Side-chain swaps in a helical minibinder against a MarR family protein

The starting design is a 73-residue helical minibinder, modelled lying against the helices of a MarR family protein from Amnibacterium. All structures here are computed, and each reported effect rests on how a structure prediction model scores the interface, with nothing measured.

Target sequence, possibly one domain of the protein: MAGELTSGEASTWRLIQRLSDLATGVVEHQIRSAADLSAAEFDVLRCLVEAPERQLRQNELAALLGWDKSRLSHQLTRMQHRELIDRQKSGRVHAVAVTRMGRQKFELADNAHVAAVRSLLLEHLSDAEREALERTAAETAAPAAAQPAPAAQPSPARILRARIS

Starting binder: MSRLDRLLARAMRELDRAEREAPPDSPEAIWIQIRRRIVDLFQNNPLWHAALGRQSPAEQDEFVDLLLAGVRQ

Structure prediction before any mutation:
Amino acid sequence: MAGELTSGEASTWRLIQRLSDLATGVVEHQIRSAADLSAAEFDVLRCLVEAPERQLRQNELAALLGWDKSRLSHQLTRMQHRELIDRQKSGRVHAVAVTRMGRQKFELADNAHVAAVRSLLLEHLSDAEREALERTAAETAAPAAAQPAPAAQPSPARILRARIS
Amino acid sequence: MSRLDRLLARAMRELDRAEREAPPDSPEAIWIQIRRRIVDLFQNNPLWHAALGRQSPAEQDEFVDLLLAGVRQ
């Protein structure tokens, strides 16, 4: 009968949660430092940059983000004031498009995001582990994502997975 | 040496001791090695170190306590 987690199970689960939160914080901090974007701004811009013609209807954007209408509307108002997006009304429909400044900031943020993830993933791998991961990354990574920061560093998540399995 | 650096150094010393006491190639040894790699990561990766450093002293203590909880059993 499974009643409660053991002390060991509970501490391990909590450690996993803490590592996830810290990794998220690293990425968010690096995006902020490189591009002066919040995580929410980065997510909105990514959806728009990836969309056909770099725009989406506001309801489509809310659905992709999993946000309610009010949250998205407030976020878009702030981003419009920062000249990151434009809104255009066509009848009852509001379209949202990324601006040139929004695209430029997204590129900076995306580069920082990739670099942060690679630094987190590649730090302290053995030479063999690093070579294996670099071979895999070269075979599957997008060209922009395939240029890690100077001196490829092992990732903690890949190190842990490799050591456990 | 910062408070965080001292905390991580203490954690590493405890894990080093635990590793020496564990049976070689045992499940215990494997879990200790994983935790040692995590501490090493926070000691030596500037991004991970800074992320933990931005947390409160209580949160930093909790993190180290979690790392050591499976070891002190």

Binder I38 and F42 in helix 2, W48 in helix 3, and F63, L66 and L67 in helix 4 cover a hydrophobic strip that includes target L15, L19, L22 and L120. Binder L47 and R54 lie further along, at target V26 and H29 respectively. Around the edges, binder N45 hydrogen-bonds to target S119 and E123, and binder E62 forms salt bridges with target R14 and R18. Each mutant is built on the best design so far, called the template, and compared with it. Swaps always refer to binder residues.

The first mutant, E59→D, scores level with the template. This helix 4 residue hydrogen-bonds to target R18 through its backbone, so shortening the acidic side chain leaves the bond in place.

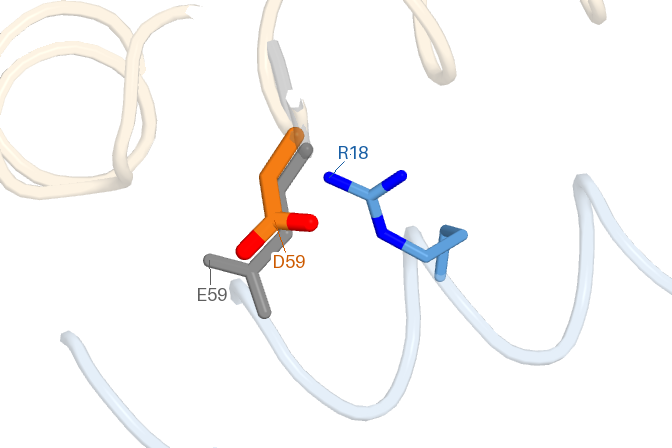
E59→D beside target R18, with the old side chain in gray, the new one in orange and target residues in blue. In every panel, a dashed line is a polar contact in that particular model; the text follows the consensus of the predictions, so the two can differ.

D40→Q + L52→D + L66→F is predicted to bind far worse, and the model cannot place it reliably. In the template, binder D40 makes no consistent target contact, L52 grazes target R18 and L22, and L66 rests on target S11, R14 and L15. A charge near the hydrophobic strip or a bulky ring at 66 could be responsible, but the swaps cannot be separated.

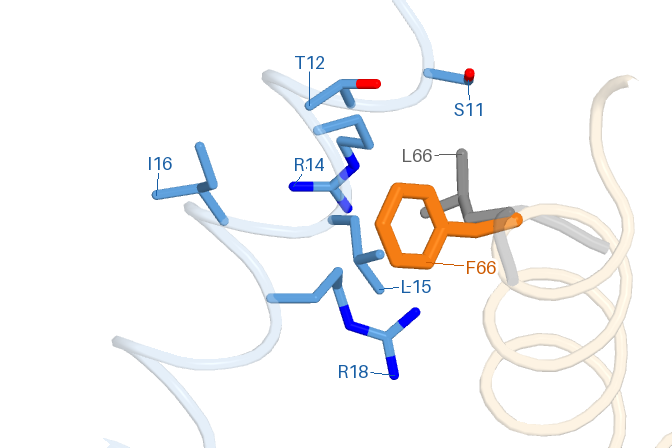
L66→F near target S11, R14, L15 and R18, with the mutant laid onto the template's pose.

N45→K makes little difference to the score. The loop asparagine's hydrogen bonds to target E123 and the S119 backbone give way to a lysine lying against E123. Those bonds seem replaceable, although a positive charge beside the glutamate brings no evident gain.

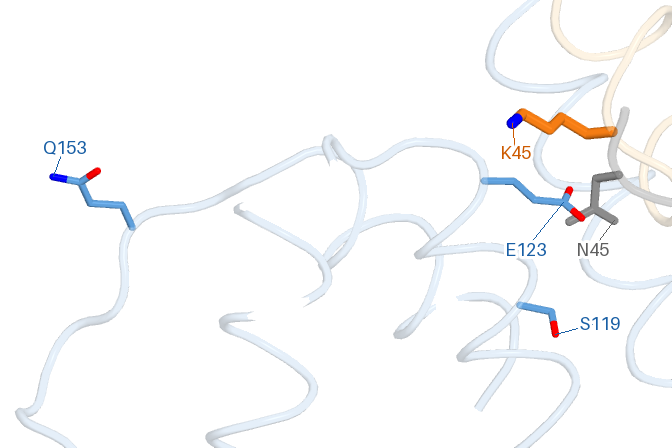
N45→K with target S119, E123 and Q153.

F42→Y + R54→M + F63→I scores far below the template and yields no trustworthy pose. Both phenylalanines had covered target L19 and L22, while binder R54 lay against target H29. Adding a hydroxyl to one ring and removing the other may disrupt the hydrophobic center, though no single swap can be blamed.

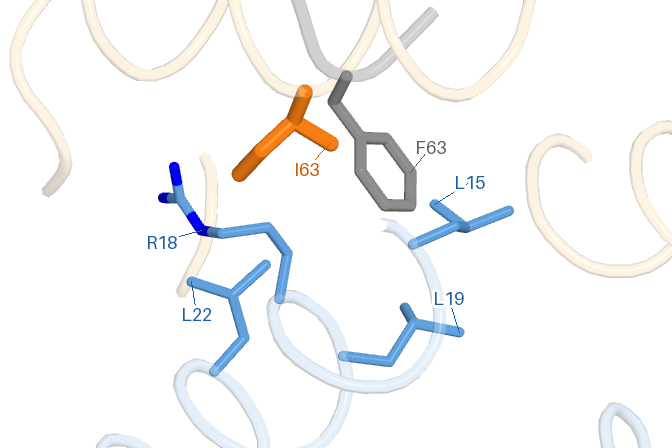
F63→I with target L15, R18, L19 and L22.

A51→G is computed to be favorable and becomes the template. Alanine and glycine alike only brush target L22 and V26 from helix 3. The new contacts appear elsewhere, as binder N45 and the backbone of N44 reach target H124. Losing the methyl group may let the binder settle slightly differently, but the local contacts do not explain the gain.

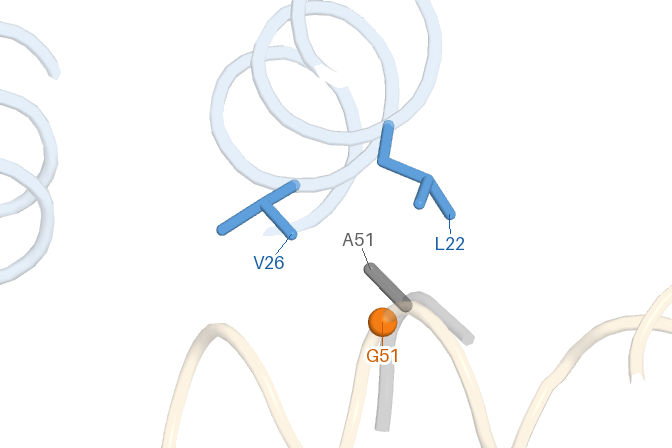
A51→G beside target L22 and V26.

With E59→S, the score is essentially unchanged. The backbone bond to target R18 persists, suggesting that position 59 does not need its negative charge.

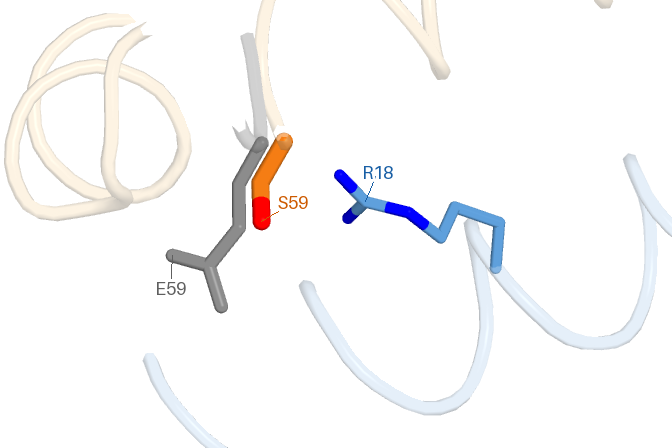
E59→S beside target R18.

R54→W is predicted to bind better and is carried forward alongside G51. The arginine in helix 3 lay against target H29, whereas the tryptophan covers V26 as well. A broad, rigid ring plausibly suits this valine and histidine surface better than a flexible charged chain. Binder P46 also gains contact with target E123, and binder L47 with target L120.

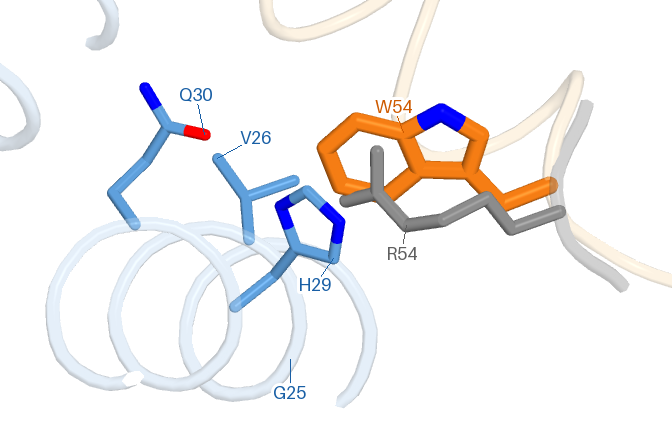
R54→W with target G25, V26, H29 and Q30.

N45→D scores below the template. The asparagine donated hydrogen bonds to the target backbone at S119 and E123, which a charged aspartate side chain cannot do, and the new negative charge sits close to E123. Binder N44 and P46 lose their contacts with target H124 and E123 too. In this setting, repulsion with no compensating bond is a likely cause.

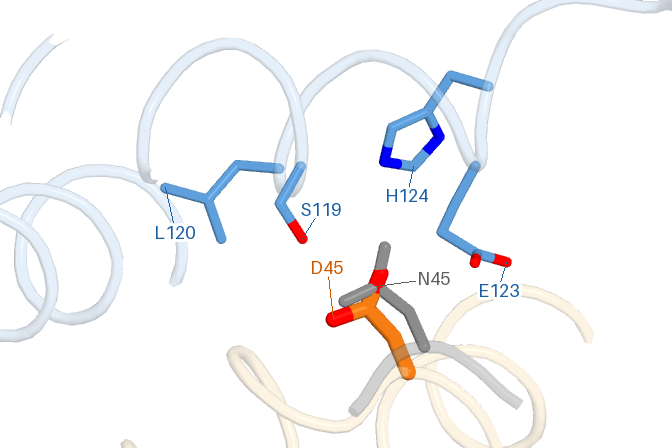
N45→D with target S119, L120, E123 and H124.

A69→S is computed to be neutral. This loop position goes from skimming target S7 to skimming S11 and R14 as well, apparently too lightly for the hydroxyl to matter.

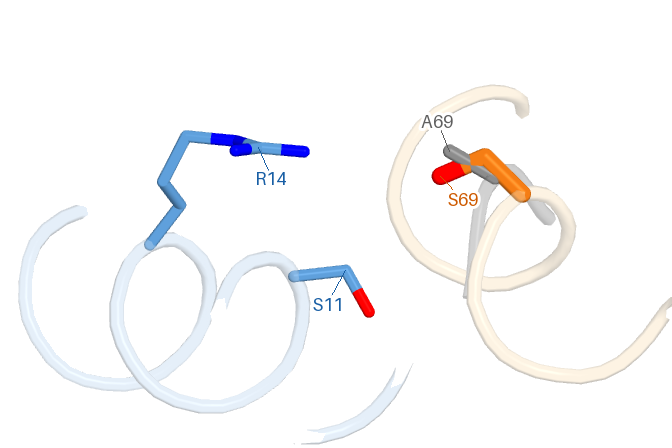
A69→S near target S11 and R14.

R35→I + F42→I + A69→L is predicted to bind worse. In helix 2, R35 had hydrogen-bonded to target S11 and T12 and leaned on L15, but isoleucine only grazes L15. Binder I42 loses the ring's contact with target L19 and L22, and L69 stays peripheral. Either helix 2 loss could contribute, and new contacts from binder W31 and L52 evidently do not compensate.

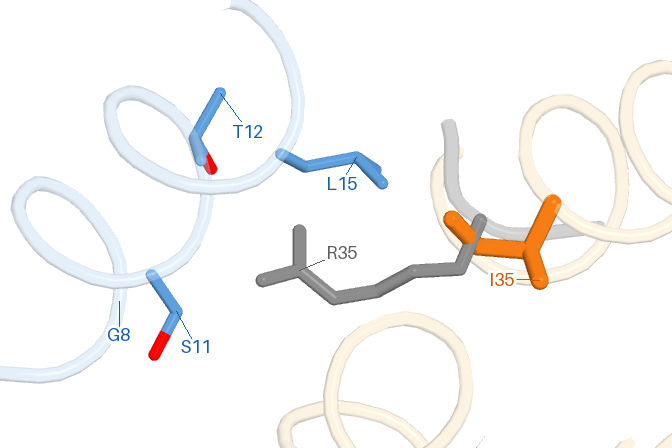
R35→I with target G8, S11, T12 and L15.

W31→F + W54→G + L66→F is computed to be strongly unfavorable. Binder F31 keeps the tryptophan's contacts with target G8, E9 and T12, but G54 leaves target V26 and H29 behind, and F66 exchanges target S11 for R18. The whole pose shifts, taking binder Q55 off target L22 and binder F63 off target L19. Losing W54 is a plausible cause, although F66 also appeared in an earlier low-scoring mutant.

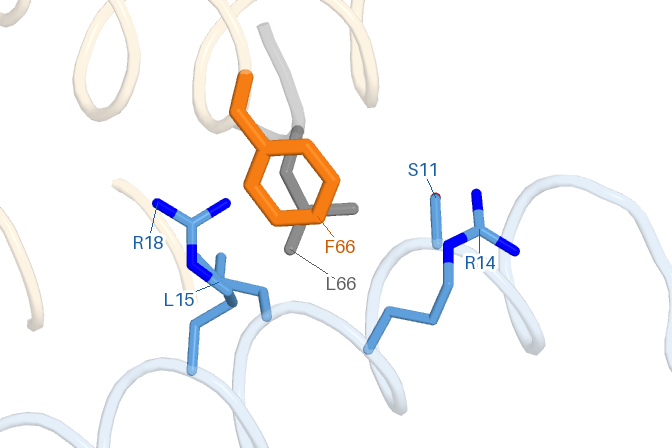
L66→F with target S11, R14, L15 and R18.

W31→M scores about the same as the template. Methionine keeps only target G8 from the ring's patch on G8, E9 and T12, so this helix 2 position appears not to need an aromatic group.

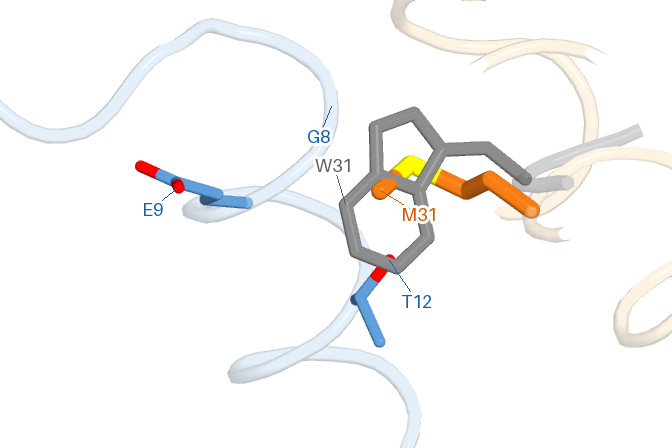
W31→M with target G8, E9 and T12.

L67→I has no appreciable predicted effect. Both isomers rest on target L15 from helix 4, where either aliphatic shape seems to serve.

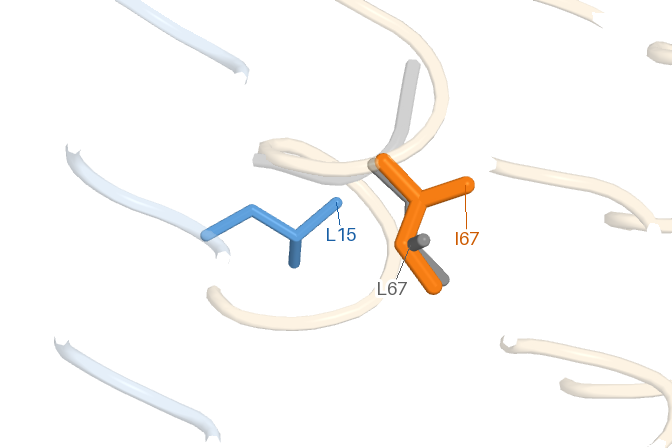
L67→I beside target L15.

W31→M + L47→I + L67→P is computed to be unfavorable. Binder M31 contacts target T12, I47 retains target V26, A116, S119 and L120 while adding Q30, and P67 still meets target L15. Binder R35 leaves L15, but the contacts offer little explanation. Since M31 was tolerated alone, suspicion falls on the branching at 47 or on proline, which tends to disrupt helices.

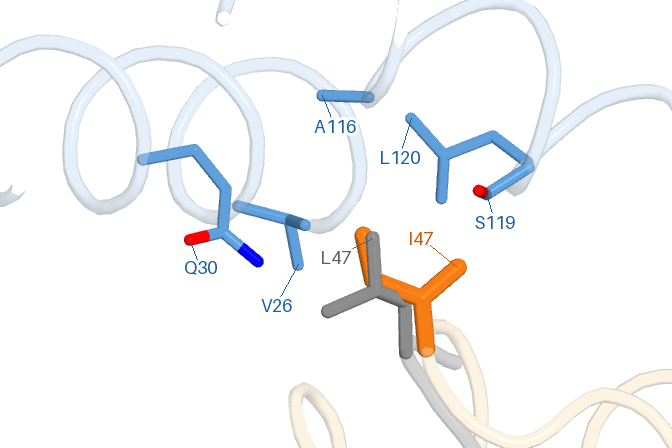
L47→I with target V26, Q30, A116, S119 and L120.

N44→Y leaves the score about where it was. At the end of helix 2, a backbone hydrogen bond to target H124 is traded for tyrosine packing against it, while binder F63 loses target L19. The changes may roughly cancel.

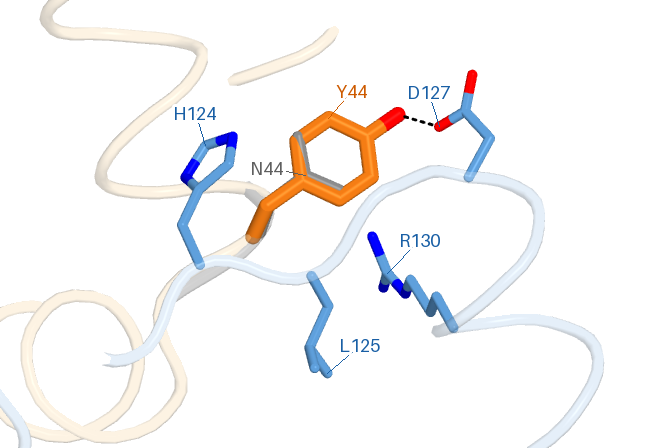
N44→Y near target H124, L125, D127 and R130, with the template laid onto the mutant's pose.

F42→S is predicted to bind worse. The small polar serine makes no lasting contact where the ring covered target L19 and L22. Binder R37 and L41 gain target H124, and binder L52 reaches target L22, but other contacts are lost. This single swap supports the inference that the leucine pair favors a large nonpolar partner at 42.

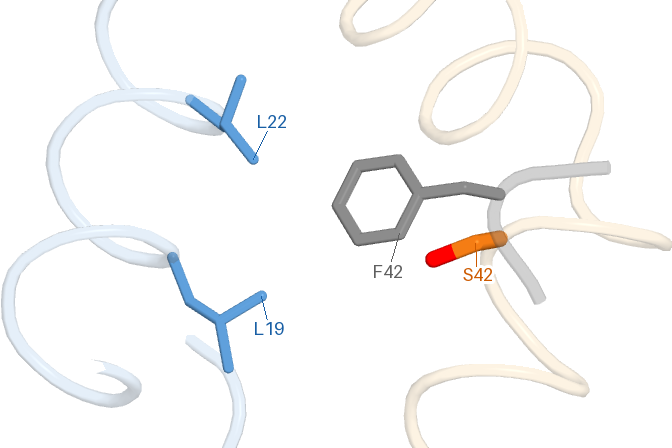
F42→S with target L19 and L22.

L41→A + N45→D + F63→V scores above the template and replaces it. Binder A41 brushes target H124, which the leucine did not consistently reach. Binder D45 remains near target E123, but now hydrogen-bonds to S119 and H124 and lies against the histidine. Binder V63 makes only light contact where phenylalanine covered target L15, R18 and L19. Elsewhere, binder R37 bonds to the target H124 backbone and binder E62 pairs with target R18, while binder R35 loses its hydrogen bonds. Aspartate was unfavorable alone, so the smaller side chains may permit a fit that gives it partners, though no swap can be credited separately.

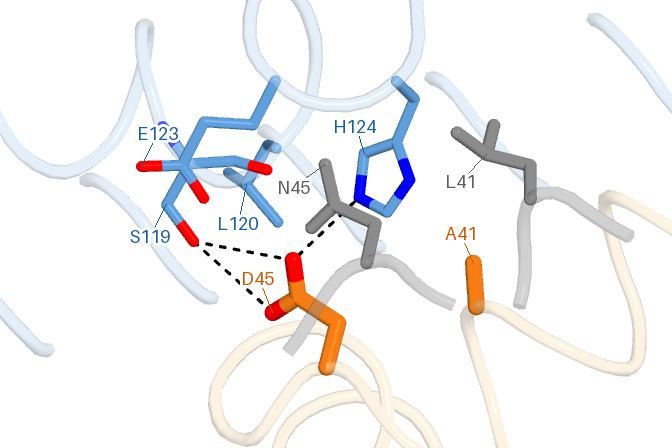
N45→D + L41→A with target S119, L120, E123 and H124.

L47→I, made by itself, is predicted to bind far worse. The leucine in helix 3 spans target V26, Q30, A116, S119 and L120, whereas isoleucine keeps only V26. Neighboring binder W48 also loses target L19 and its hydrogen bond to the L120 backbone. Branching next to the backbone probably fits poorly here, which could also account for the earlier mutant containing I47, although that one kept its contacts.

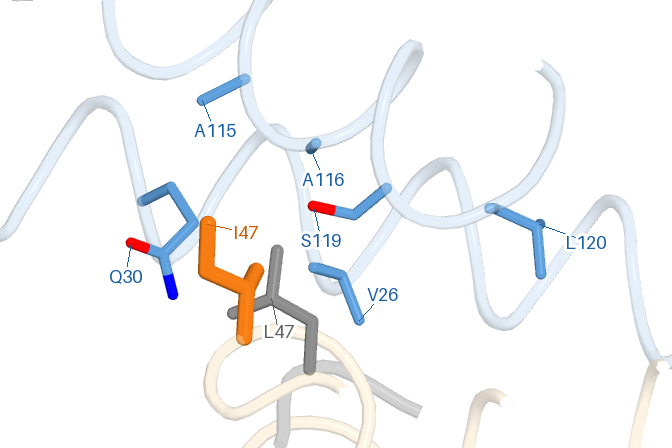
L47→I with target V26, Q30, A115, A116, S119 and L120.

The best design overall carries L41→A + N45→D + A51→G + R54→W + F63→V. It scores far above the starting design, and its interface is predicted with confidence.

Final binder: MSRLDRLLARAMRELDRAEREAPPDSPEAIWIQIRRRIVDAFQNDPLWHAGLGWQSPAEQDEVVDLLLAGVRQ

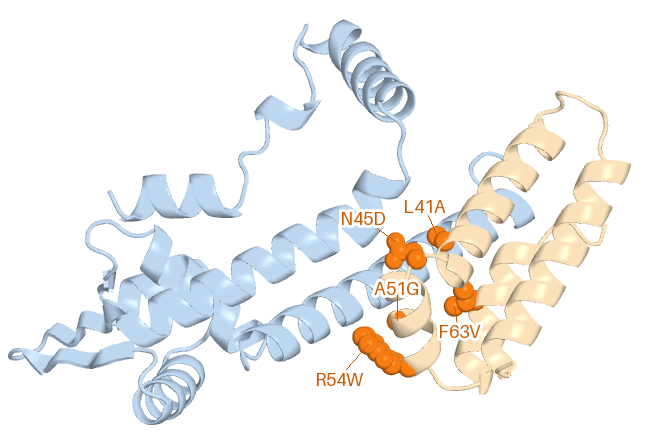
The final complex, with the target in pale blue, the binder in pale orange and side chains that differ from the start as orange spheres.

For this target, the predictions favor a hydrophobic center with closely fitted side chains. The clearest preferences in the binder are leucine at 47 between target V26 and L120, phenylalanine at 42 over target L19 and L22, tryptophan at 54 on target V26 and H29, and glycine at 51. Binder I38 and W48, never varied, complete the cover of target L19 and L120, while aliphatic residues at 66 and 67 meet target L15. At the polar rim, the final model pairs binder R37 with target E129 and binder E62 with target R18, and aspartate at 45 is favored only in the company of A41 and V63, where it bonds to target S119 and H124.

Binder positions 31, 44, 59 and 69 tolerate the single swaps tried. The predictions argue against isoleucine at 47, a small polar residue at 42, and an acid near target E123 that lacks hydrogen-bond partners. Phenylalanine at 66, aspartate at 52, glycine at 54 and proline at 67 also merit caution, though each was seen only alongside other swaps.